The target was the Myb-like DNA-binding domain protein from Strongyloidea.

Target sequence: MARVLNRTAQDVTTMAGKLKHMKQTFVEWTQTEQKQLEAALQQFPKGCEERWDKIAAAVPTKTKEQCQQRLKELVELVRRKKAGKT

Starting antibody Fv, numbered sequentially along each chain: VH: QVQLVQSGGEVKKPGASVKVSCKASGYNFTYNPISWVRQAPGQGLEWMGWINPLFRTTKYAQKVQGRVSMTIDTHTSTANMELRSLRSDDTAVYYCAKGDITIEDETLSYSIDVWGQGTTVTVSS VL: DVVMTQSPLSLPVTLGQPASISCRSSQSFVYSGGNRYLSWFQQRPGQSPRRLIYKVSNRASGVPDRFSGSGSGTDFTLKISRVEAEDVGVYYCMQNFQSTYTFGGGTKVEIK

Here is the predicted structure of the unmutated complex.
Amino acid sequence: MARVLNRTAQDVTTMAGKLKHMKQTFVEWTQTEQKQLEAALQQFPKGCEERWDKIAAAVPTKTKEQCQQRLKELVELVRRKKAGKT
Amino acid sequence: QVQLVQSGGEVKKPGASVKVSCKASGYNFTYNPISWVRQAPGQGLEWMGWINPLFRTTKYAQKVQGRVSMTIDTHTSTANMELRSLRSDDTAVYYCAKGDITIEDETLSYSIDVWGQGTTVTVSS
Amino acid sequence: DVVMTQSPLSLPVTLGQPASISCRSSQSFVYSGGNRYLSWFQQRPGQSPRRLIYKVSNRASGVPDRFSGSGSGTDFTLKISRVEAEDVGVYYCMQNFQSTYTFGGGTKVEIK
């Protein structure tokens, strides 16, 4: 089915484009900042009132938006690990 | 098969340092944290810290902070834990353990799954 | 820091009978993410620990189905539906919270 193949190819191309854009806007994270974020993500789990404001307060050198973007990057790193990529 | 093989047991005097090695095989060493856990004779398990090559972080338990260093050598797939200024209450079996990281529903979780065989460190005068 | 309290410290059991081990955390895990932080390990005499249960109720690979985990909030339970001789050992709960691991004090299971 040509339409099925075209939809599948278009979906893969779109996802690849989004991943490349995210990498091009990557913000540098120090070990200290990374550990602060990791602890805050666990201290203030999903469902916590004002979660991202509290997380950003725990990582004072980053904005709320930068913390949210970092979580997306960590999700992708873990997904790549599960796929066996070096 | 995932396998962690540790260095042999050691006898140390108070004030010395010990370095315990942990060689990993059967998985990609750079994608999984290594935790160190110790067990004093007749006692329970006590977490000492982890080193996480994926996120490039280390964390030490407060009780050993300042006396411990955890490193990895990716060429030899070896993790090392060094404990300095040894005291008699550091006598224990020291385990390395392979961890894993999951992020599900925006929730970060760490686990411990495969353990090494343990390394006995005895600190006596 | 989170404190994990296990009970009982010692659990003598009869072969073929059920056993139940309790683990209580000093902090609540009522949010969905919190339930993912609890694991159970078995340490047979003279051996390294091995993982039995992760994320509260998931059996690790190769673990017999007589082992089950349950719980929420602050209270968690490991059950052995029918104890076998090979189940002798010390059982530990463990919680990962704020990037630290905390073990319970252990429960020694013995055949009486």

All structures and binding effects were computed rather than measured.

## Mutant 1

Compared with the starting parent, heavy-chain F55Y/light-chain S99K was predicted to bind far worse. In CDR-H2, Phe55 had rested against target Gln34, Glu38, Leu74 and Val78, while the backbone of CDR-L3 Ser99 hydrogen-bonded to target Gln42. The mutant could not be placed reliably, so its contacts offered no explanation.

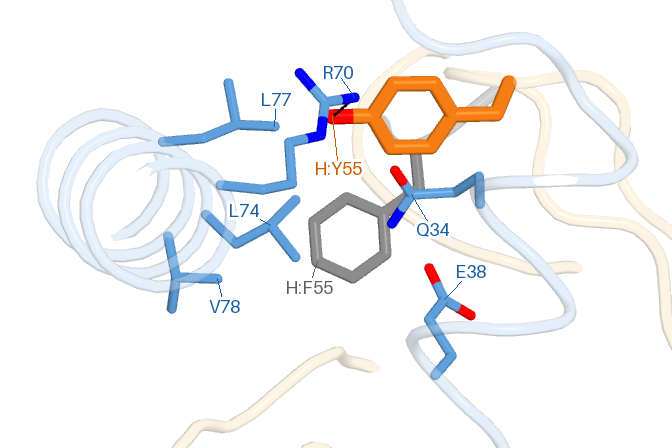
Heavy-chain F55Y near target Gln34, Glu38 and Leu74, with the old side chain gray, the new orange and target residues blue. Only one of the repeated predictions is pictured each time, with dashes for its possible hydrogen bonds; some don't hold up in repeat predictions, and the text doesn't count them.

## Mutant 2

With heavy-chain Y31N/R56G/T58E, predicted affinity rose, and this mutant became the parent. In CDR-H1, Asn31 kept tyrosine's contact with target Lys81 but lost Lys85 and Thr86. In CDR-H2, Gly56 formed a backbone hydrogen bond to target Gln31, and Glu58 replaced threonine's hydrogen bonds with a salt bridge to target Lys35. Glycine's flexibility and the charge pairing may both have helped.

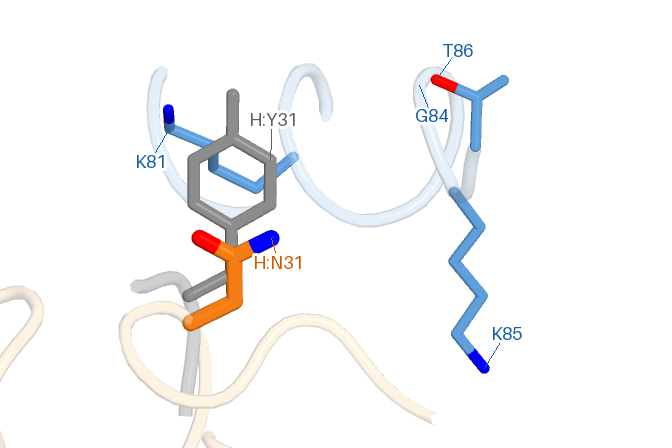
Heavy-chain Y31N beside target Lys81, Lys85 and Thr86.

## Mutant 3

According to the prediction, heavy-chain F55Y alone bound far worse than the parent. The ring stayed against target Gln34, Leu74 and Leu77 but exchanged Glu38 and Val78 for Arg70. Tyrosine adds only a hydroxyl, which this largely nonpolar patch probably accommodated poorly.

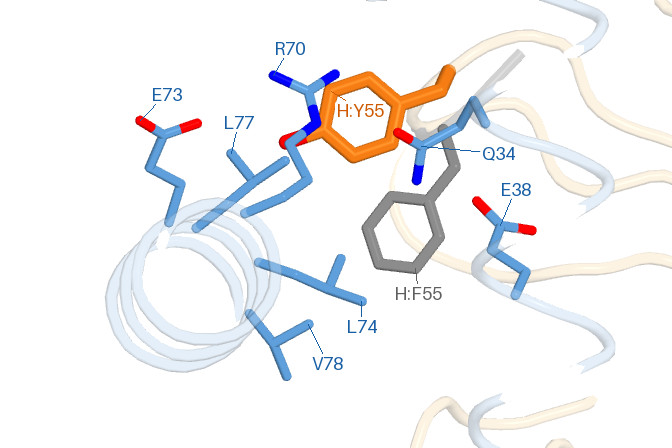
Heavy-chain F55Y among target Gln34, Arg70, Leu74 and Leu77.

## Mutant 4

For heavy-chain T57S/E106N, the computed verdict was impaired binding. In CDR-H2, Ser57 retained the hydrogen bond to target Glu38 but lost threonine's packing against Gln34, Lys35 and Glu38. In CDR-H3, Asn106 kept a backbone hydrogen bond to target Arg51 without the salt bridge. Either the missing methyl or the missing charge could have mattered.

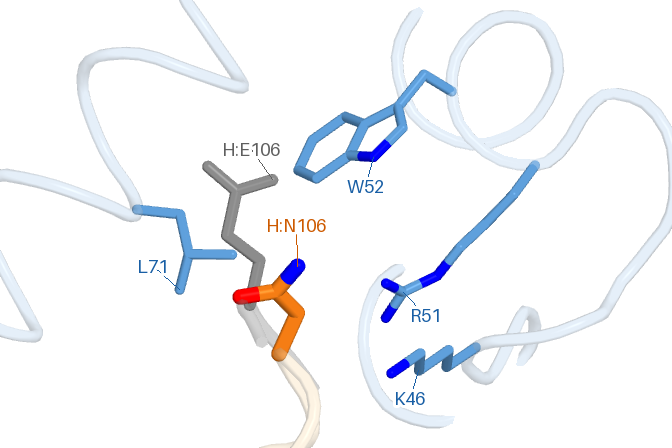
Heavy-chain E106N near target Arg51 and Leu71.

## Mutant 5

Heavy-chain L108E/light-chain Q98R was expected to weaken the complex greatly. CDR-H3 Leu108 had lain against target Glu38, while CDR-L3 Gln98 only grazed target Gln42 and Gln43. No dependable binding geometry emerged, although repulsion between the glutamates was a plausible cause.

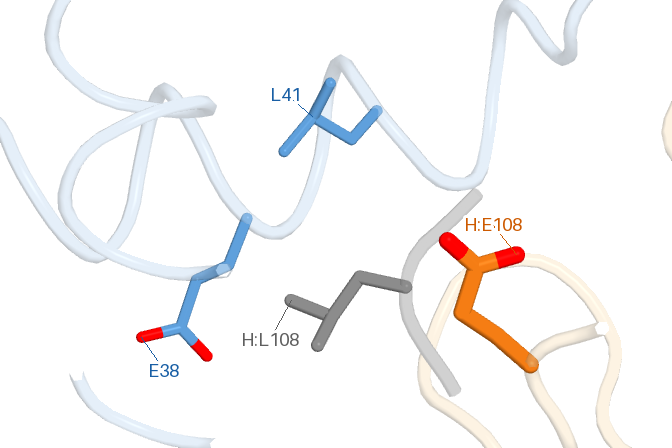
Heavy-chain L108E, overlaid on the parent's pose, beside target Glu38 and Leu41.

## Mutant 6

Light-chain T100P was probably a stronger binder than the parent, by the prediction, and was carried forward. Neither residue at this CDR-L3 position contacted the target consistently, and heavy-chain Phe55 lost its contact with target Glu38. Proline may have stiffened the loop, but the contacts did not explain the gain.

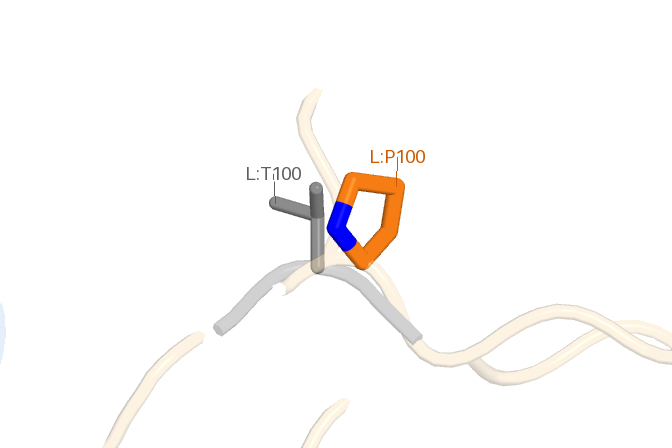
Light-chain T100P, with no target residue nearby.

## Mutant 7

Light-chain Y31D was predicted to bind about as well as the parent and was not kept. This CDR-L1 position lost its contact with target Lys46, while heavy-chain Asp105 gained packing there. The aromatic ring therefore seemed dispensable.

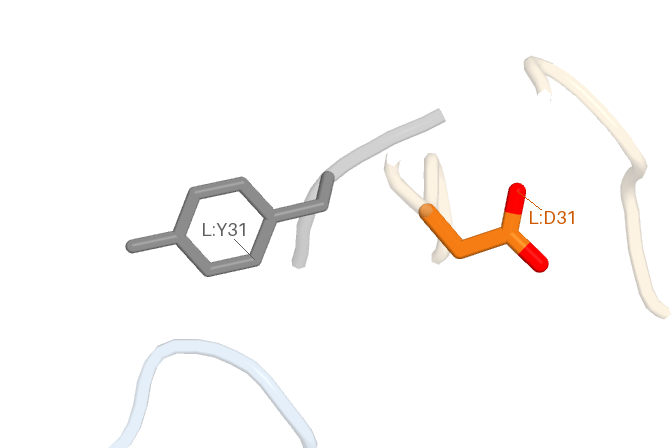
Light-chain Y31D, with the parent overlaid on the new pose and no target residue nearby.

## Mutant 8

When the binder carried heavy-chain N31Y/G56R/I103V, modelled affinity fell. The two reversions preserved contacts with target Lys81 and Gln31. In CDR-H3, Ile103 had covered target Leu74 and Val75, whereas the shorter valine reached only Val75. Reduced hydrophobic contact was a possible cause, though inseparable from the reversions.

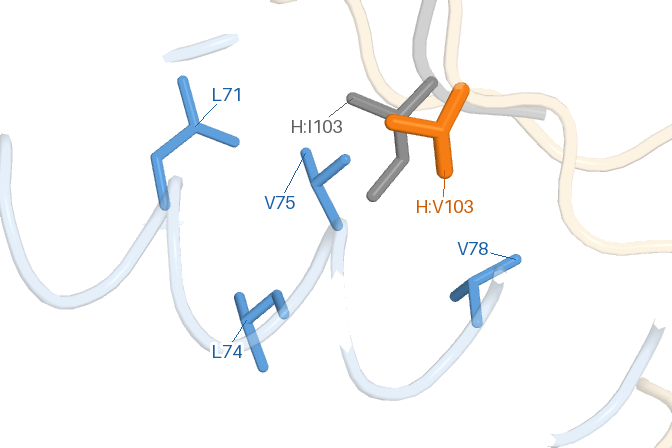
Heavy-chain I103V facing target Leu71, Leu74, Val75 and Val78.

## Mutant 9

In the prediction, heavy-chain L54V bound much like the parent, which was retained. Valine preserved this CDR-H2 position's contacts with target Leu77 and Lys81, suggesting that a smaller hydrophobic side chain sufficed.

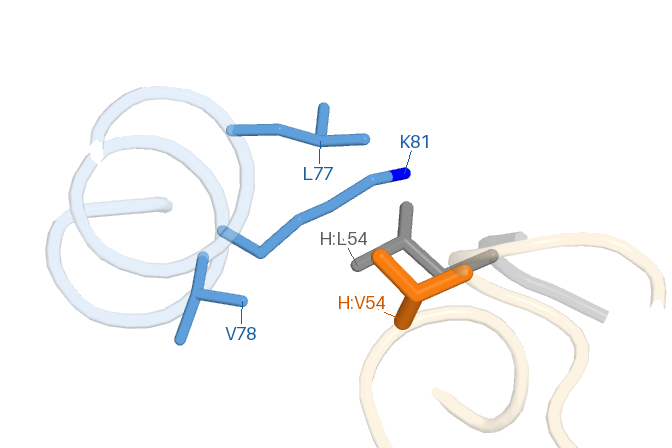
Heavy-chain L54V beside target Leu77, Val78 and Lys81.

## Mutant 10

The computed verdict on heavy-chain L54Q/light-chain Y101S was severely impaired binding. Polar Gln54 kept target Lys81 but lost Leu77, and CDR-L3 Ser101 lost tyrosine's glancing contact with target Gln42. Heavy-chain Ile101 also left target Val78. Poorer hydrophobic packing may have contributed, through either mutation.

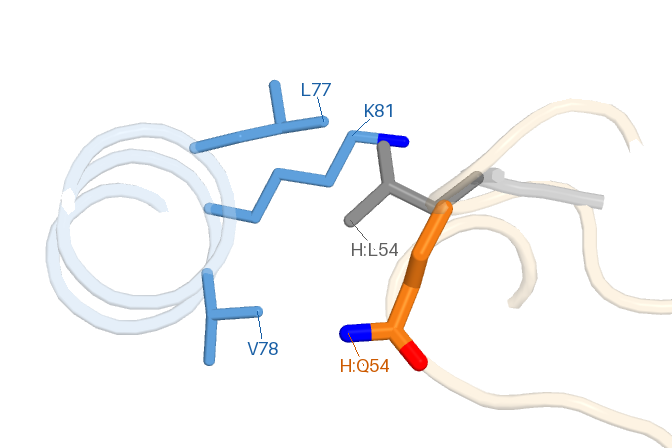
Heavy-chain L54Q beside target Leu77, Val78 and Lys81.

## Mutant 11

Heavy-chain N28S was expected to leave the complex about as stable, and the parent stood. In CDR-H1, serine settled against target Thr86, which asparagine had only brushed. Closer contact with this terminal residue apparently offered little.

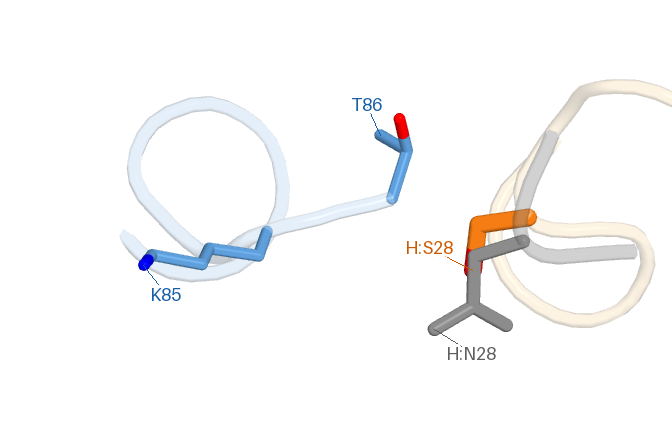
Heavy-chain N28S near target Lys85 and Thr86.

## Mutant 12

As modelled, heavy-chain G99T/light-chain A60D was probably as good a binder as the parent. These CDR-H3 and CDR-L2 positions made no lasting target contact before or after, which may explain their tolerance. Neither mutation was kept.

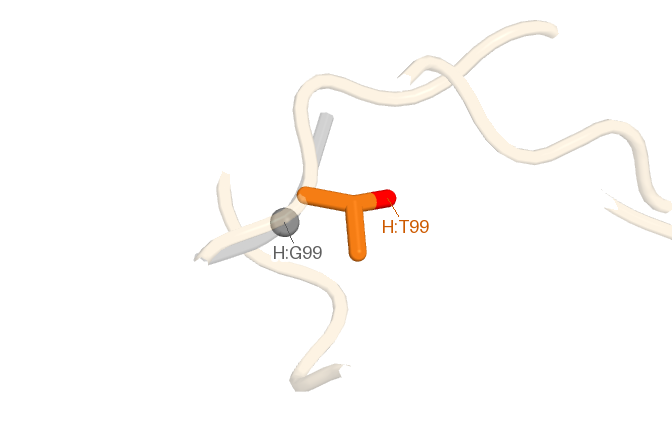
Heavy-chain G99T, with no target residue nearby.

## Mutant 13

Relative to the parent, light-chain Y101A was predicted to bind worse. Removing the ring ended a marginal contact with target Gln42, and heavy-chain Ile101 left target Val78, as in mutant 10. The tyrosine may have mattered mainly as a support for neighbouring loops.

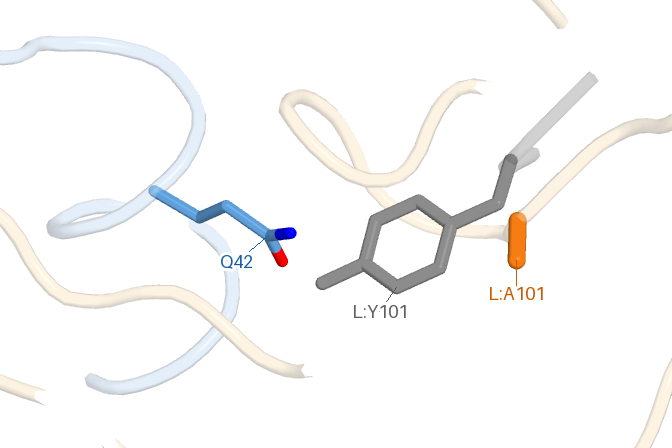
Light-chain Y101A near target Gln42.

## Mutant 14

With heavy-chain I103T/L108T/Y110R in CDR-H3, predicted affinity fell sharply. Thr103 exchanged target Leu74 for Val78, and Thr108 lost leucine's packing against target Glu38. Arg110 formed a salt bridge to that glutamate in place of tyrosine's hydrogen bond. The charge pair apparently could not offset the loss of larger nonpolar and aromatic surfaces.

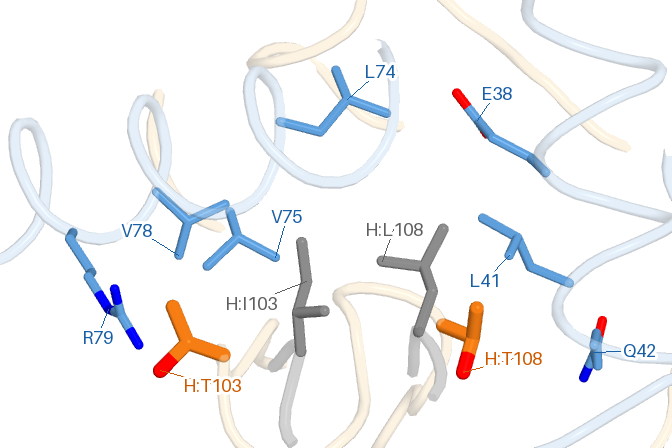
Heavy-chain I103T/L108T near target Glu38, Leu41, Leu74 and Val78.

## Mutant 15

According to the prediction, heavy-chain D100E/S111P bound better than the parent, and replaced it. Neither CDR-H3 position engaged the target steadily, before or after. However, heavy-chain Trp50 gained packing against target Glu38 and Gln42 and a hydrogen bond to Gln42. Some contacts disappeared, including the salt bridge from heavy-chain Glu106 to target Arg51. The pair may have acted indirectly by reshaping the loop.

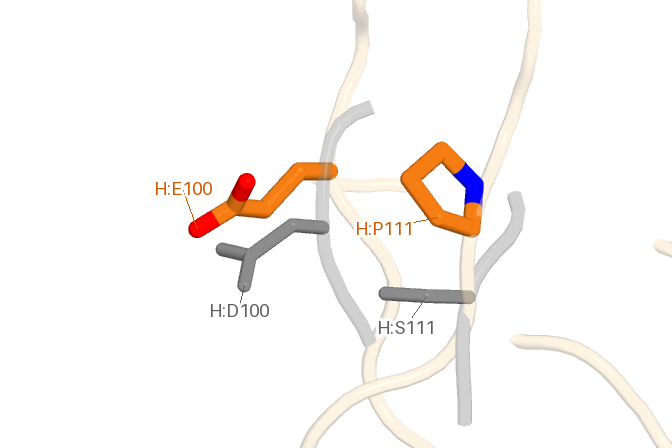
Heavy-chain D100E/S111P, with no target residue nearby.

## Mutant 16

For heavy-chain S109H/Y110S with light-chain S99H, the computed verdict was poorer binding. His109 lost a faint contact with target Gln42, and Ser110 lost tyrosine's hold on target Glu38 and Gln42. Light-chain His99 still touched Gln42 but lacked the backbone hydrogen bond, and heavy-chain Trp50 disengaged. Together, the mutations appeared to dismantle the network around that glutamine.

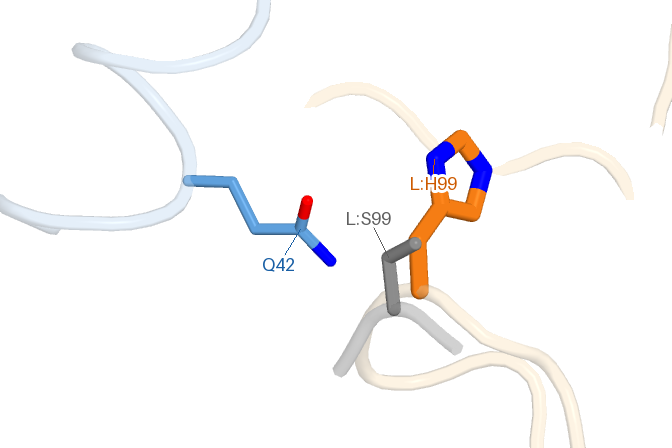
Light-chain S99H beside target Gln42, with the parent overlaid on the new pose.

## Mutant 17

Heavy-chain L108I/light-chain F97Y was expected to weaken the complex. Leu108 had nestled against target Glu38, Leu41 and Gln42, whereas isoleucine packed against Leu71 and Leu74. CDR-L3 Tyr97 kept target Pro45 and added a hydrogen bond to the Lys46 backbone. Isoleucine's different branching may have disturbed the fit, although it was not tested alone.

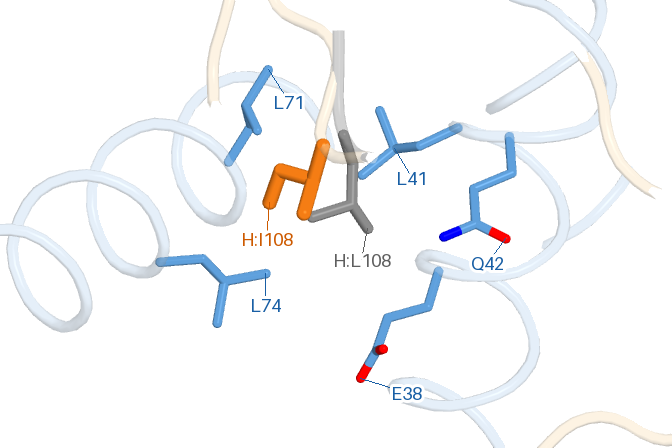
Heavy-chain L108I among target Glu38, Leu41, Gln42, Leu71 and Leu74.

## Mutant 18

Against the parent, heavy-chain N31W/F55T/E106D was predicted to be much the weaker binder. Trp31 added contact with target Leu77, and Asp106 preserved contacts with target Arg51 and Leu71. Thr55 hydrogen-bonded to target Glu38 but abandoned Leu74 and Leu77. Losing the phenyl ring was a likely contributor, given that position's sensitivity in mutant 3.

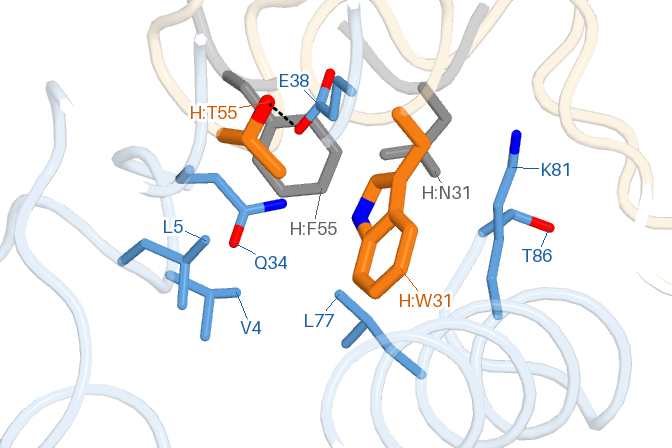
Heavy-chain N31W/F55T near target Gln34, Glu38, Leu77 and Lys81.

## The final design and the target's preferences

Mutant 15 was the best design, predicted to bind far better than the start, with a confidently modelled interface. It carried heavy-chain Y31N/R56G/T58E/D100E/S111P and light-chain T100P.

Final sequence: VH: QVQLVQSGGEVKKPGASVKVSCKASGYNFTNNPISWVRQAPGQGLEWMGWINPLFGTEKYAQKVQGRVSMTIDTHTSTANMELRSLRSDDTAVYYCAKGEITIEDETLSYPIDVWGQGTTVTVSS VL: DVVMTQSPLSLPVTLGQPASISCRSSQSFVYSGGNRYLSWFQQRPGQSPRRLIYKVSNRASGVPDRFSGSGSGTDFTLKISRVEAEDVGVYYCMQNFQSPYTFGGGTKVEIK

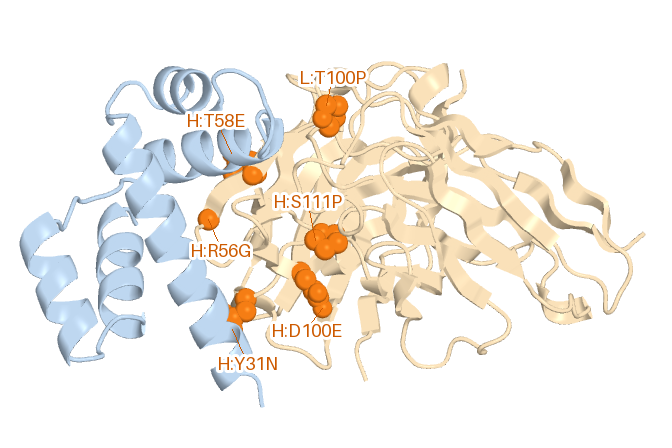
The final complex, with the target pale blue, the binder pale orange and side chains differing from the start as orange spheres.

The predictions favored nonpolar side chains against the target helix bearing Leu71, Leu74, Val75, Leu77 and Val78. Heavy-chain Phe55 was the clearest preference, accompanied by Ile101 and Ile103, while leucine or valine served at position 54.

Around target Glu38 and Gln42, they favored packing combined with hydrogen bonding, supplied by heavy-chain Trp50, Thr57, Leu108 and Tyr110 and light-chain Ser99 and Tyr101. Acidic heavy-chain Glu58 and Asp105 complemented target Lys35 and Lys46. Designs with prolines at heavy-chain 111 and light-chain 100 were also favored, perhaps for their loop shape.

The predictions argued most directly against adding a hydroxyl to heavy-chain Phe55 or removing the ring of light-chain Tyr101. Less certainly, because the mutations came in groups, they disfavored polar residues at heavy-chain 54, 55, 103 and 108, smaller side chains at 57 and 103, and replacement of Leu108 or Tyr110.